Mutating an antibody Fv against PhnG

The target was the phosphonate C-P lyase system protein PhnG, from Halobacteria.

Target sequence: MVDPHDRSDRFELIATCEAATLARFANEVLADDPPLSVRQEPRPQLLMQRVEEPVERRPFNLGEILVTPAEVDLAGERGFAMVPGKAERAALSGAIVDAAVAADHERTPAIVSALDDAAARQREQRQRAWAESKHTAVEFETMEDQQ

Starting heavy (HC) and light (LC) chains, each numbered sequentially: VH: QVQLQESGPGLVKPSETLSLTCTVSGGPINSAYNLWGWIRQPPGKGLEWIGSINSSGTTNYNPSLKSRVTISVDTSKNQFSLKMNSMTAADTAVYYCARFNFQLAENSDKLPYYYIQYWGQGTLVTVSS VL: QSALTQPPSVSGAPGQRVAISCTGSSANIAAGNEVHWYQQLPRTAPKLLIYGNNKRPSGVPDRFSGSQSGTSASLVITGLQPEDEADYFCQSWDDRLNARVFGTGTKVTVL

Structure prediction before any mutation:
């Protein structure tokens, strides 16, 4: 079970949460006018995966992944997020949210609930998409078997 | 609680330079993404944005005033300032310093926006011989 | 000529509803630039009343509400009270002027 209070789990939940949800909670955290500094500006970048070729032990590129990292200091608490794609808003919002949960901000219960809800929505969407694909494939195979 | 207070001369002669200082208390001037700036209001008239500065010293000026305006920040004194050259009678106004607060866009991929959260009390500057 | 135009005045009796329009253009409000509202009581500095089209900061009564549609924004005051007698200004960003622009201002009078 994924636990939004665990920083590693929270990092993954934030990476897949809707940008609008992250921005809303980040704005709620910022409404109290806390000190904020930016340690890493949200800028899209390519993350190269390099591996050692097993026979000759030479590095080669496995692939490129576009990500947007961000890191903040919020009232003395560090926050970090890395979101797939060109996602400056989500990454900055996510870093603020991460710091807020780590600091046990008064909004933490609502933030944790929203992260859990977002994960549940994505799980439901995957299950529905799989069910619809399975249904369609079965119908076509049955029709194809008929003369 | 953040508070802003303008200081400077209330009377400026035509063609001279206005110099105003805003002292910030209740919070540091170098907080990220917030802007510090100036707005003016001629007596009995509306509001005009003059310009702003962020904590790293990057400025943004009203293009109609840009050639005459300099805004600067002194983090060691927790102050920011306005200099406006070549003053005329048309520049007679109440001058407000202000803090612009940062807001992430919640319902689109649009750029973040700013609104004026804190205003100083204002200082009247009269341009007269 | 102003980028944001407001009626010069509106009035109402205590308890009534008044609305203040802020008319802009495709360069500001219809470009999707948020509208903010400031209240200026007599001989005082302006004070934030509404930001982000419709958000109320802490301490602003819920009888103040804002909305935006097309090229226009609106501030609505319900349950009008004597202390609401003030000047009200809208504000947005203008893409053409490359500047923050304020509305022409509306004086609200409580009868």

All structures and binding changes were computed, and none was confirmed by measurement.

Step 1. Mutating HC serine 31 to isoleucine, leucine 104 to lysine and aspartate 109 to asparagine sharply decreased predicted affinity, so the starting design remained the parent sequence. HC Ser31 had hydrogen-bonded to the backbone of target Leu36. In CDR-H3, Leu104 had rested against target Ala23 and Ser93, and Asp109 had paired with target Arg89. The variant could not be placed reliably, but burying a charge at HC 104 was a plausible cost.

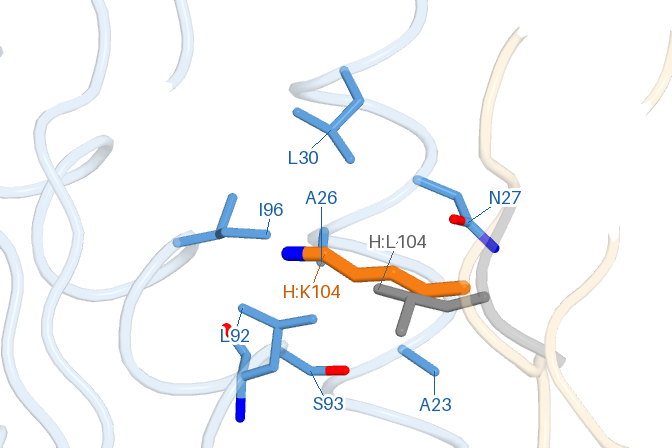
HC leucine 104 (gray) to lysine (orange), overlaid on the earlier pose, near target Ala23, Leu92 and Ser93 (blue). These views use one predicted model apiece and draw its polar contacts as dashes; only those that persist from model to model count as bonds in the text.

Step 2. HC arginine 99 to valine with phenylalanine 102 to isoleucine was strongly disfavored by the calculation and discarded. Both sat in CDR-H3, where Arg99 had formed a salt bridge with target Asp33 and Phe102 had covered target Leu30 and Leu92. No dependable complex emerged; losing the charge, the broad ring or both could have been responsible.

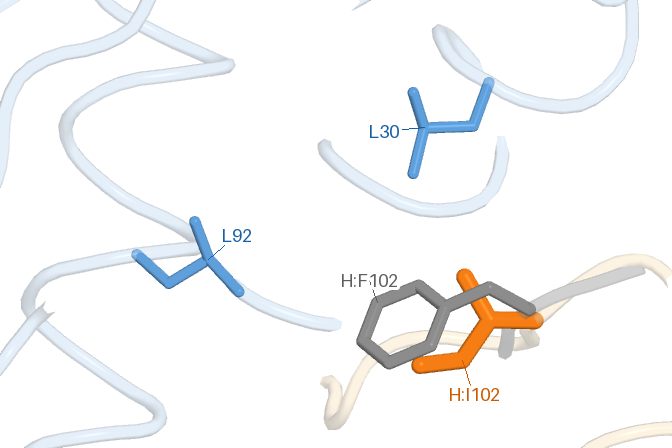
HC phenylalanine 102 to isoleucine, overlaid on the earlier pose beside target Leu30 and Leu92.

Step 3. With HC alanine 32 to valine, leucine 104 to asparagine and serine 108 to tyrosine, predicted binding was far weaker, and the parent sequence stayed. HC Ala32 had lain against the target strand at Leu36, bonding backbone to backbone, while the HC Ser108 backbone had bonded to target Arg89. The new pose was uncertain. Larger side chains may have crowded these contacts, or asparagine may have been too polar for HC 104.

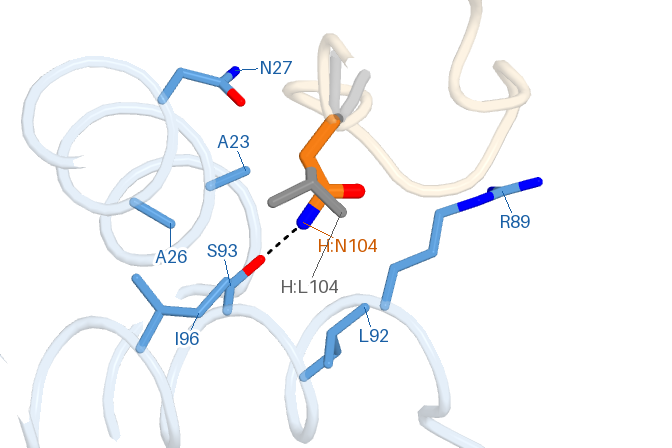
HC leucine 104 to asparagine, among target Ala23, Asn27, Leu92 and Ser93.

Step 4. HC asparagine 34 to glycine plus serine 108 to glycine gave a design expected to be a much weaker binder, which was dropped. HC Asn34 had only grazed target Asp33, and HC Ser108 had bonded through backbone atoms that glycine also has. The old contacts therefore explained little, though added flexibility might account for the unresolved pose.

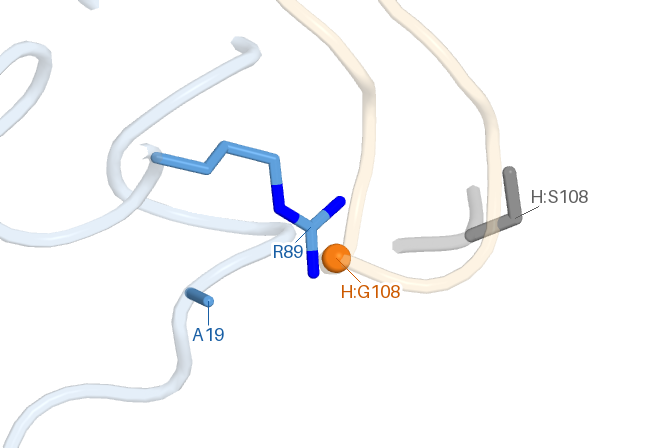
HC serine 108 to glycine, overlaid on the earlier pose near target Ala19 and Arg89.

Step 5. Predicted affinity increased with HC serine 56 to arginine and glutamine 103 to glycine, making this the parent sequence. Arg56 in CDR-H2 just reached target Glu41, whereas serine had made no lasting contact. HC Gly103 largely gave up glutamine's packing against target Asn27, and LC Lys55 packed there instead. The HC Tyr33 hydrogen bond to target Glu41 disappeared. Making room for the light chain or placing positive charge near Glu41 may have helped.

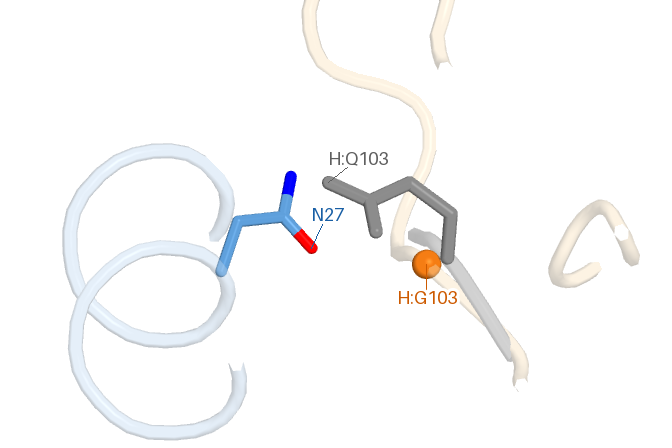
HC glutamine 103 to glycine, beside target Asn27.

Step 6. HC alanine 105 to methionine, HC glutamate 106 to glutamine and LC tyrosine 51 to serine made the design much less likely to bind, by the model, and were not kept. The HC Ala105 backbone had bonded to target Arg89, and framework LC Tyr51 had brushed target Ala31. HC Glu106 had lain along target Ala23 and Arg24 and hydrogen-bonded to Asn27. No credible pose remained, perhaps partly because glutamine removed a negative charge beside that arginine.

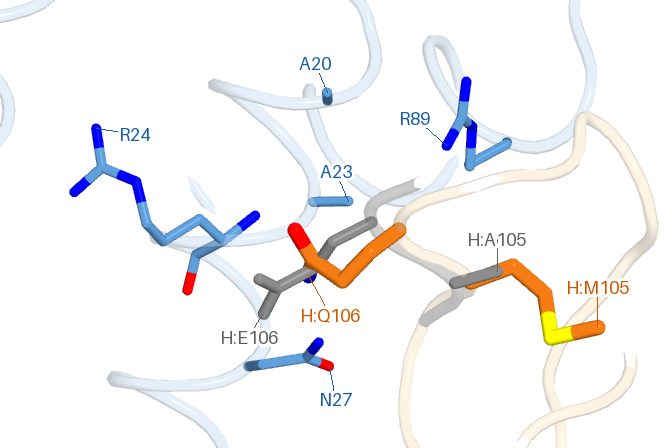
HC glutamate 106 to glutamine and alanine 105 to methionine, near target Arg24, Asn27 and Arg89.

Step 7. The calculation favored HC serine 31 to arginine, alanine 105 to proline and isoleucine 116 to valine, which together gave the next parent sequence. In CDR-H1, Arg31 traded serine's bond to target Leu36 for a salt bridge with Asp33 and a hydrogen bond to the Pro34 backbone. HC Pro105 kept the backbone bond to target Arg89 and may have stiffened the loop. HC 116 had no persistent target contact with either side chain. The charge pairing was a plausible, but not isolated, source of the gain.

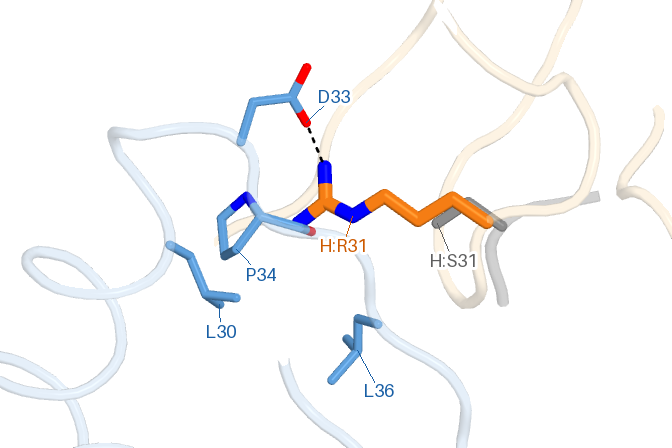
HC serine 31 to arginine, with target Asp33, Pro34 and Leu36.

Step 8. Predicted binding was much weaker after HC tyrosine 33 to phenylalanine, LC lysine 55 to asparagine and LC alanine 99 to isoleucine, so these were set aside. In the parent sequence, HC Tyr33 packed against target Val38 and Leu92 and again bonded to Glu41. LC Lys55 lay against target Asn27, while LC Ala99 made no regular contact. The variant's placement was unreliable. Phenylalanine lacked the bonding hydroxyl, but step 5 had tolerated losing that bond, so the other mutations may have mattered.

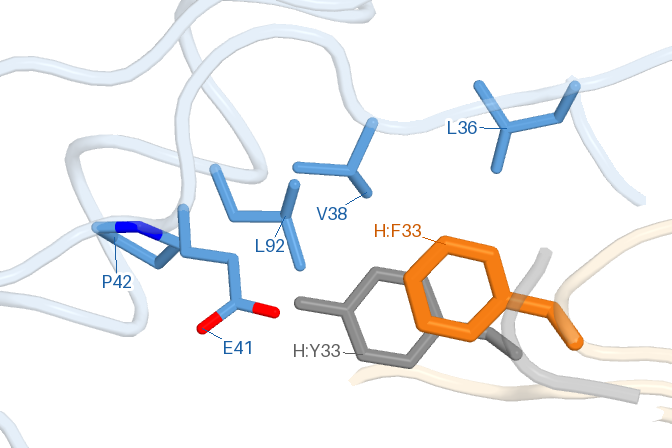
HC tyrosine 33 to phenylalanine, near target Val38, Glu41 and Leu92.

Step 9. HC arginine 99 to glycine with asparagine 107 to glycine greatly decreased predicted affinity and was rejected. HC Asn107 had only skimmed target Arg89, whereas HC Arg99 had supplied a salt bridge to target Asp33. As in step 2, removing this arginine coincided with an undetermined pose, suggesting that its charge mattered.

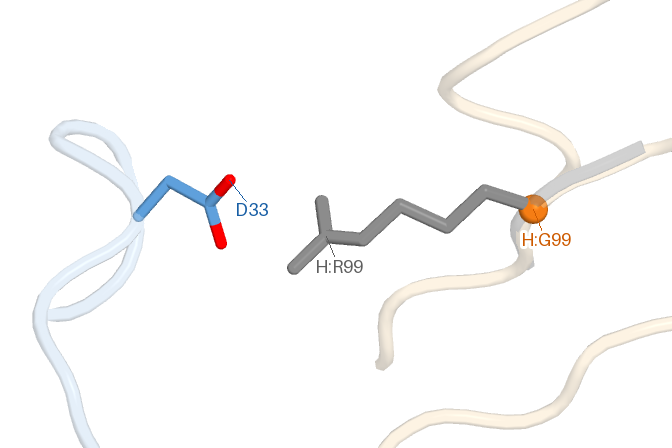
HC arginine 99 to glycine, overlaid on the earlier pose beside target Asp33.

Step 10. The combination of HC tyrosine 33 to tryptophan, HC glutamate 106 to threonine and LC tyrosine 51 to phenylalanine was heavily disfavored by the calculation, leaving the parent sequence unchanged. No trustworthy complex was obtained. Tryptophan may have fitted poorly against target Val38 and Leu92, and threonine lacked glutamate's reach and charge near target Arg24 and Asn27. The LC mutation removed a hydroxyl from a marginal contact.

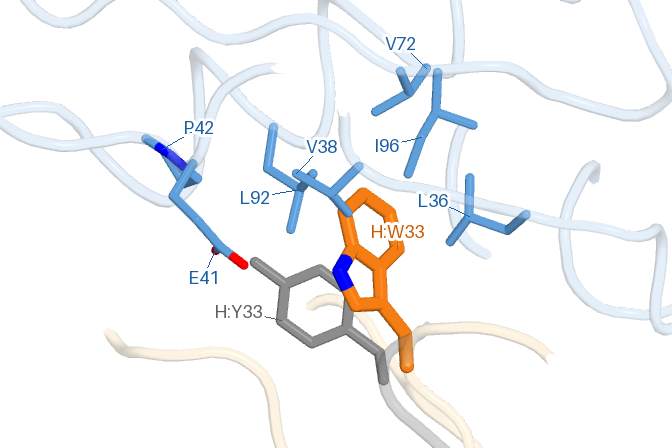
HC tyrosine 33 to tryptophan, overlaid on the earlier pose near target Val38, Glu41 and Leu92.

Step 11. HC asparagine 101 to aspartate and LC tyrosine 51 to leucine left the design far less likely to bind, by the model, and neither was retained. HC Asn101 had lightly touched target Leu30 and Asp33, so aspartate may have been repelled by the latter. The pose was again uncertain, as with every replacement of LC Tyr51, whose faint contact with target Ala31 offered little explanation.

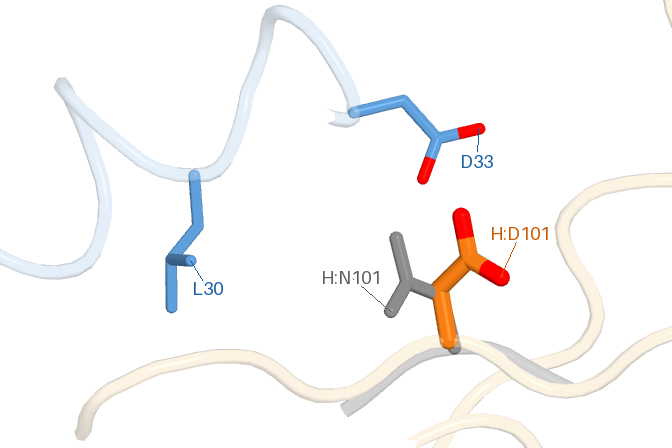
HC asparagine 101 to aspartate, overlaid on the earlier pose near target Leu30 and Asp33.

Step 12. With HC asparagine 101 to serine and proline 112 to leucine, the design was expected to be a stronger binder and became the parent sequence. HC Ser101 withdrew from the target, while HC Leu112 grazed target Leu92, which proline had not. Elsewhere, HC Leu111 gained packing against target Glu88 and Arg89, and HC Tyr118 gained a hydrogen bond to target Asp33. The benefit probably came indirectly, as CDR-H3 resettled.

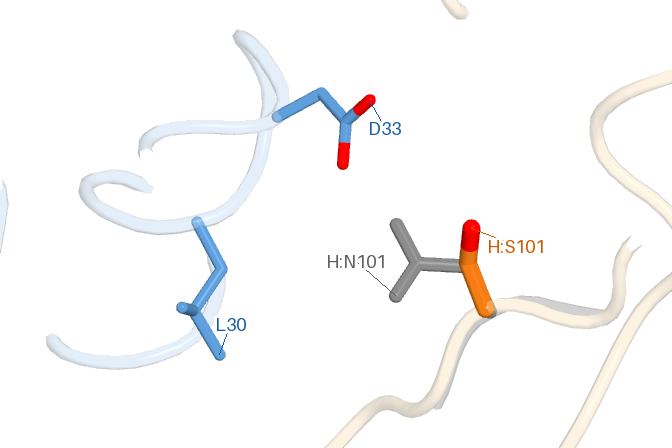
HC asparagine 101 to serine, near target Leu30 and Asp33.

Step 13. Predicted affinity was essentially unchanged by HC serine 108 to asparagine and LC asparagine 54 to serine, so the parent sequence stood. HC Asn108 preserved the backbone bond to target Arg89, consistent with a contact that did not require serine. LC 54, in CDR-L2, engaged the target neither before nor after.

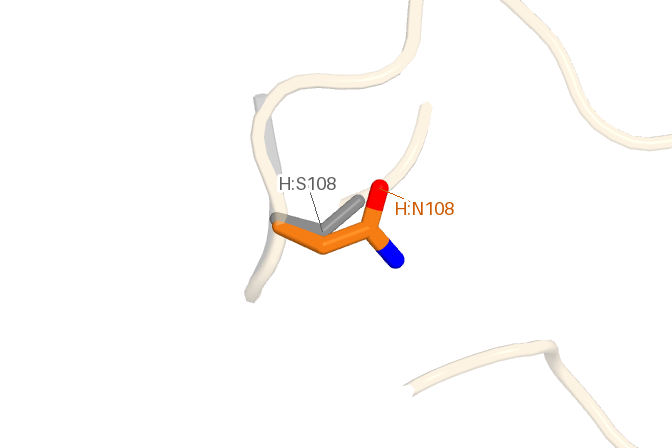
HC serine 108 to asparagine, with no target residue near enough to draw.

Step 14. HC leucine 104 to isoleucine with LC arginine 96 to serine left predicted binding about the same and was not adopted. HC Ile104 retained the packing against target Ala23, Leu92 and Ser93 and the backbone bond to Asn27, and also reached Arg89. HC Tyr33 gained packing against target Glu41. The HC Glu106 backbone gained a bond to target Arg89, but HC Asp109 lost its salt bridge there, so the changes may have cancelled. LC 96 stayed clear of the target.

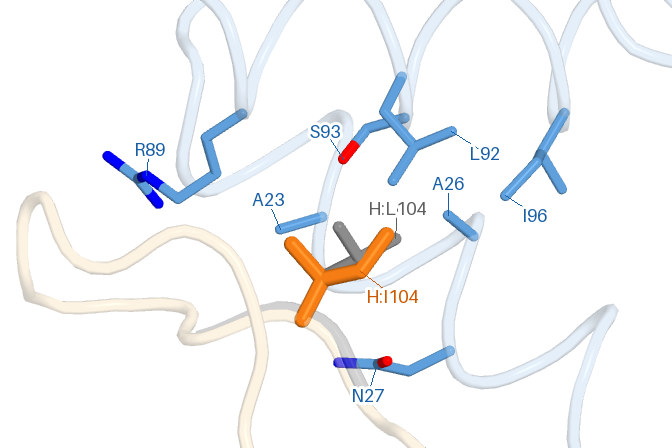
HC leucine 104 to isoleucine, among target Ala23, Arg89, Leu92 and Ser93.

The best design came from step 12 and carried HC Arg31, Arg56, Ser101, Gly103, Pro105, Leu112 and Val116. Its interface was modelled with confidence, and its predicted binding was far stronger than at the start.

Final sequences: VH: QVQLQESGPGLVKPSETLSLTCTVSGGPINRAYNLWGWIRQPPGKGLEWIGSINSRGTTNYNPSLKSRVTISVDTSKNQFSLKMNSMTAADTAVYYCARFSFGLPENSDKLLYYYVQYWGQGTLVTVSS VL: QSALTQPPSVSGAPGQRVAISCTGSSANIAAGNEVHWYQQLPRTAPKLLIYGNNKRPSGVPDRFSGSQSGTSASLVITGLQPEDEADYFCQSWDDRLNARVFGTGTKVTVL

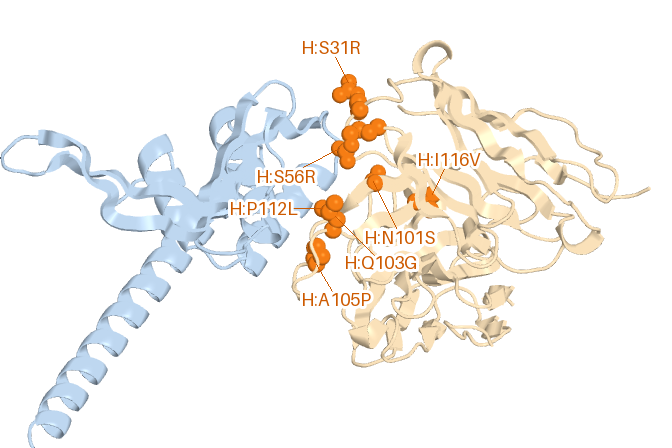
The final complex, with the target pale blue, the binder pale orange and mutated side chains as orange spheres.

Overall, the predictions favored an interface carried mainly by CDR-H3, although no mutation was tested alone. The target's nonpolar surface suited HC Tyr33 against Val38 and Leu92, HC Phe102 against Leu30 and Leu36, and leucine or isoleucine at HC 104 against Ala23 and Leu92. Target Asp33 suited positive or hydrogen-bonding partners, notably HC Arg99 and Tyr118; HC Arg31 arrived with a gain but was not among the final main contacts. Target Arg89 was held by the backbone at HC 105 and 108, packing from HC Leu111 and the charge of HC Asp109. Target Asn27 was met by HC Glu106 and LC Lys55, with glycine at HC 103 apparently leaving room.

The predictions argued against polar or charged side chains at HC 104, negative charge near target Asp33, glycine or tyrosine at HC 108, and replacing HC Tyr33, Arg99, Glu106 or LC Tyr51.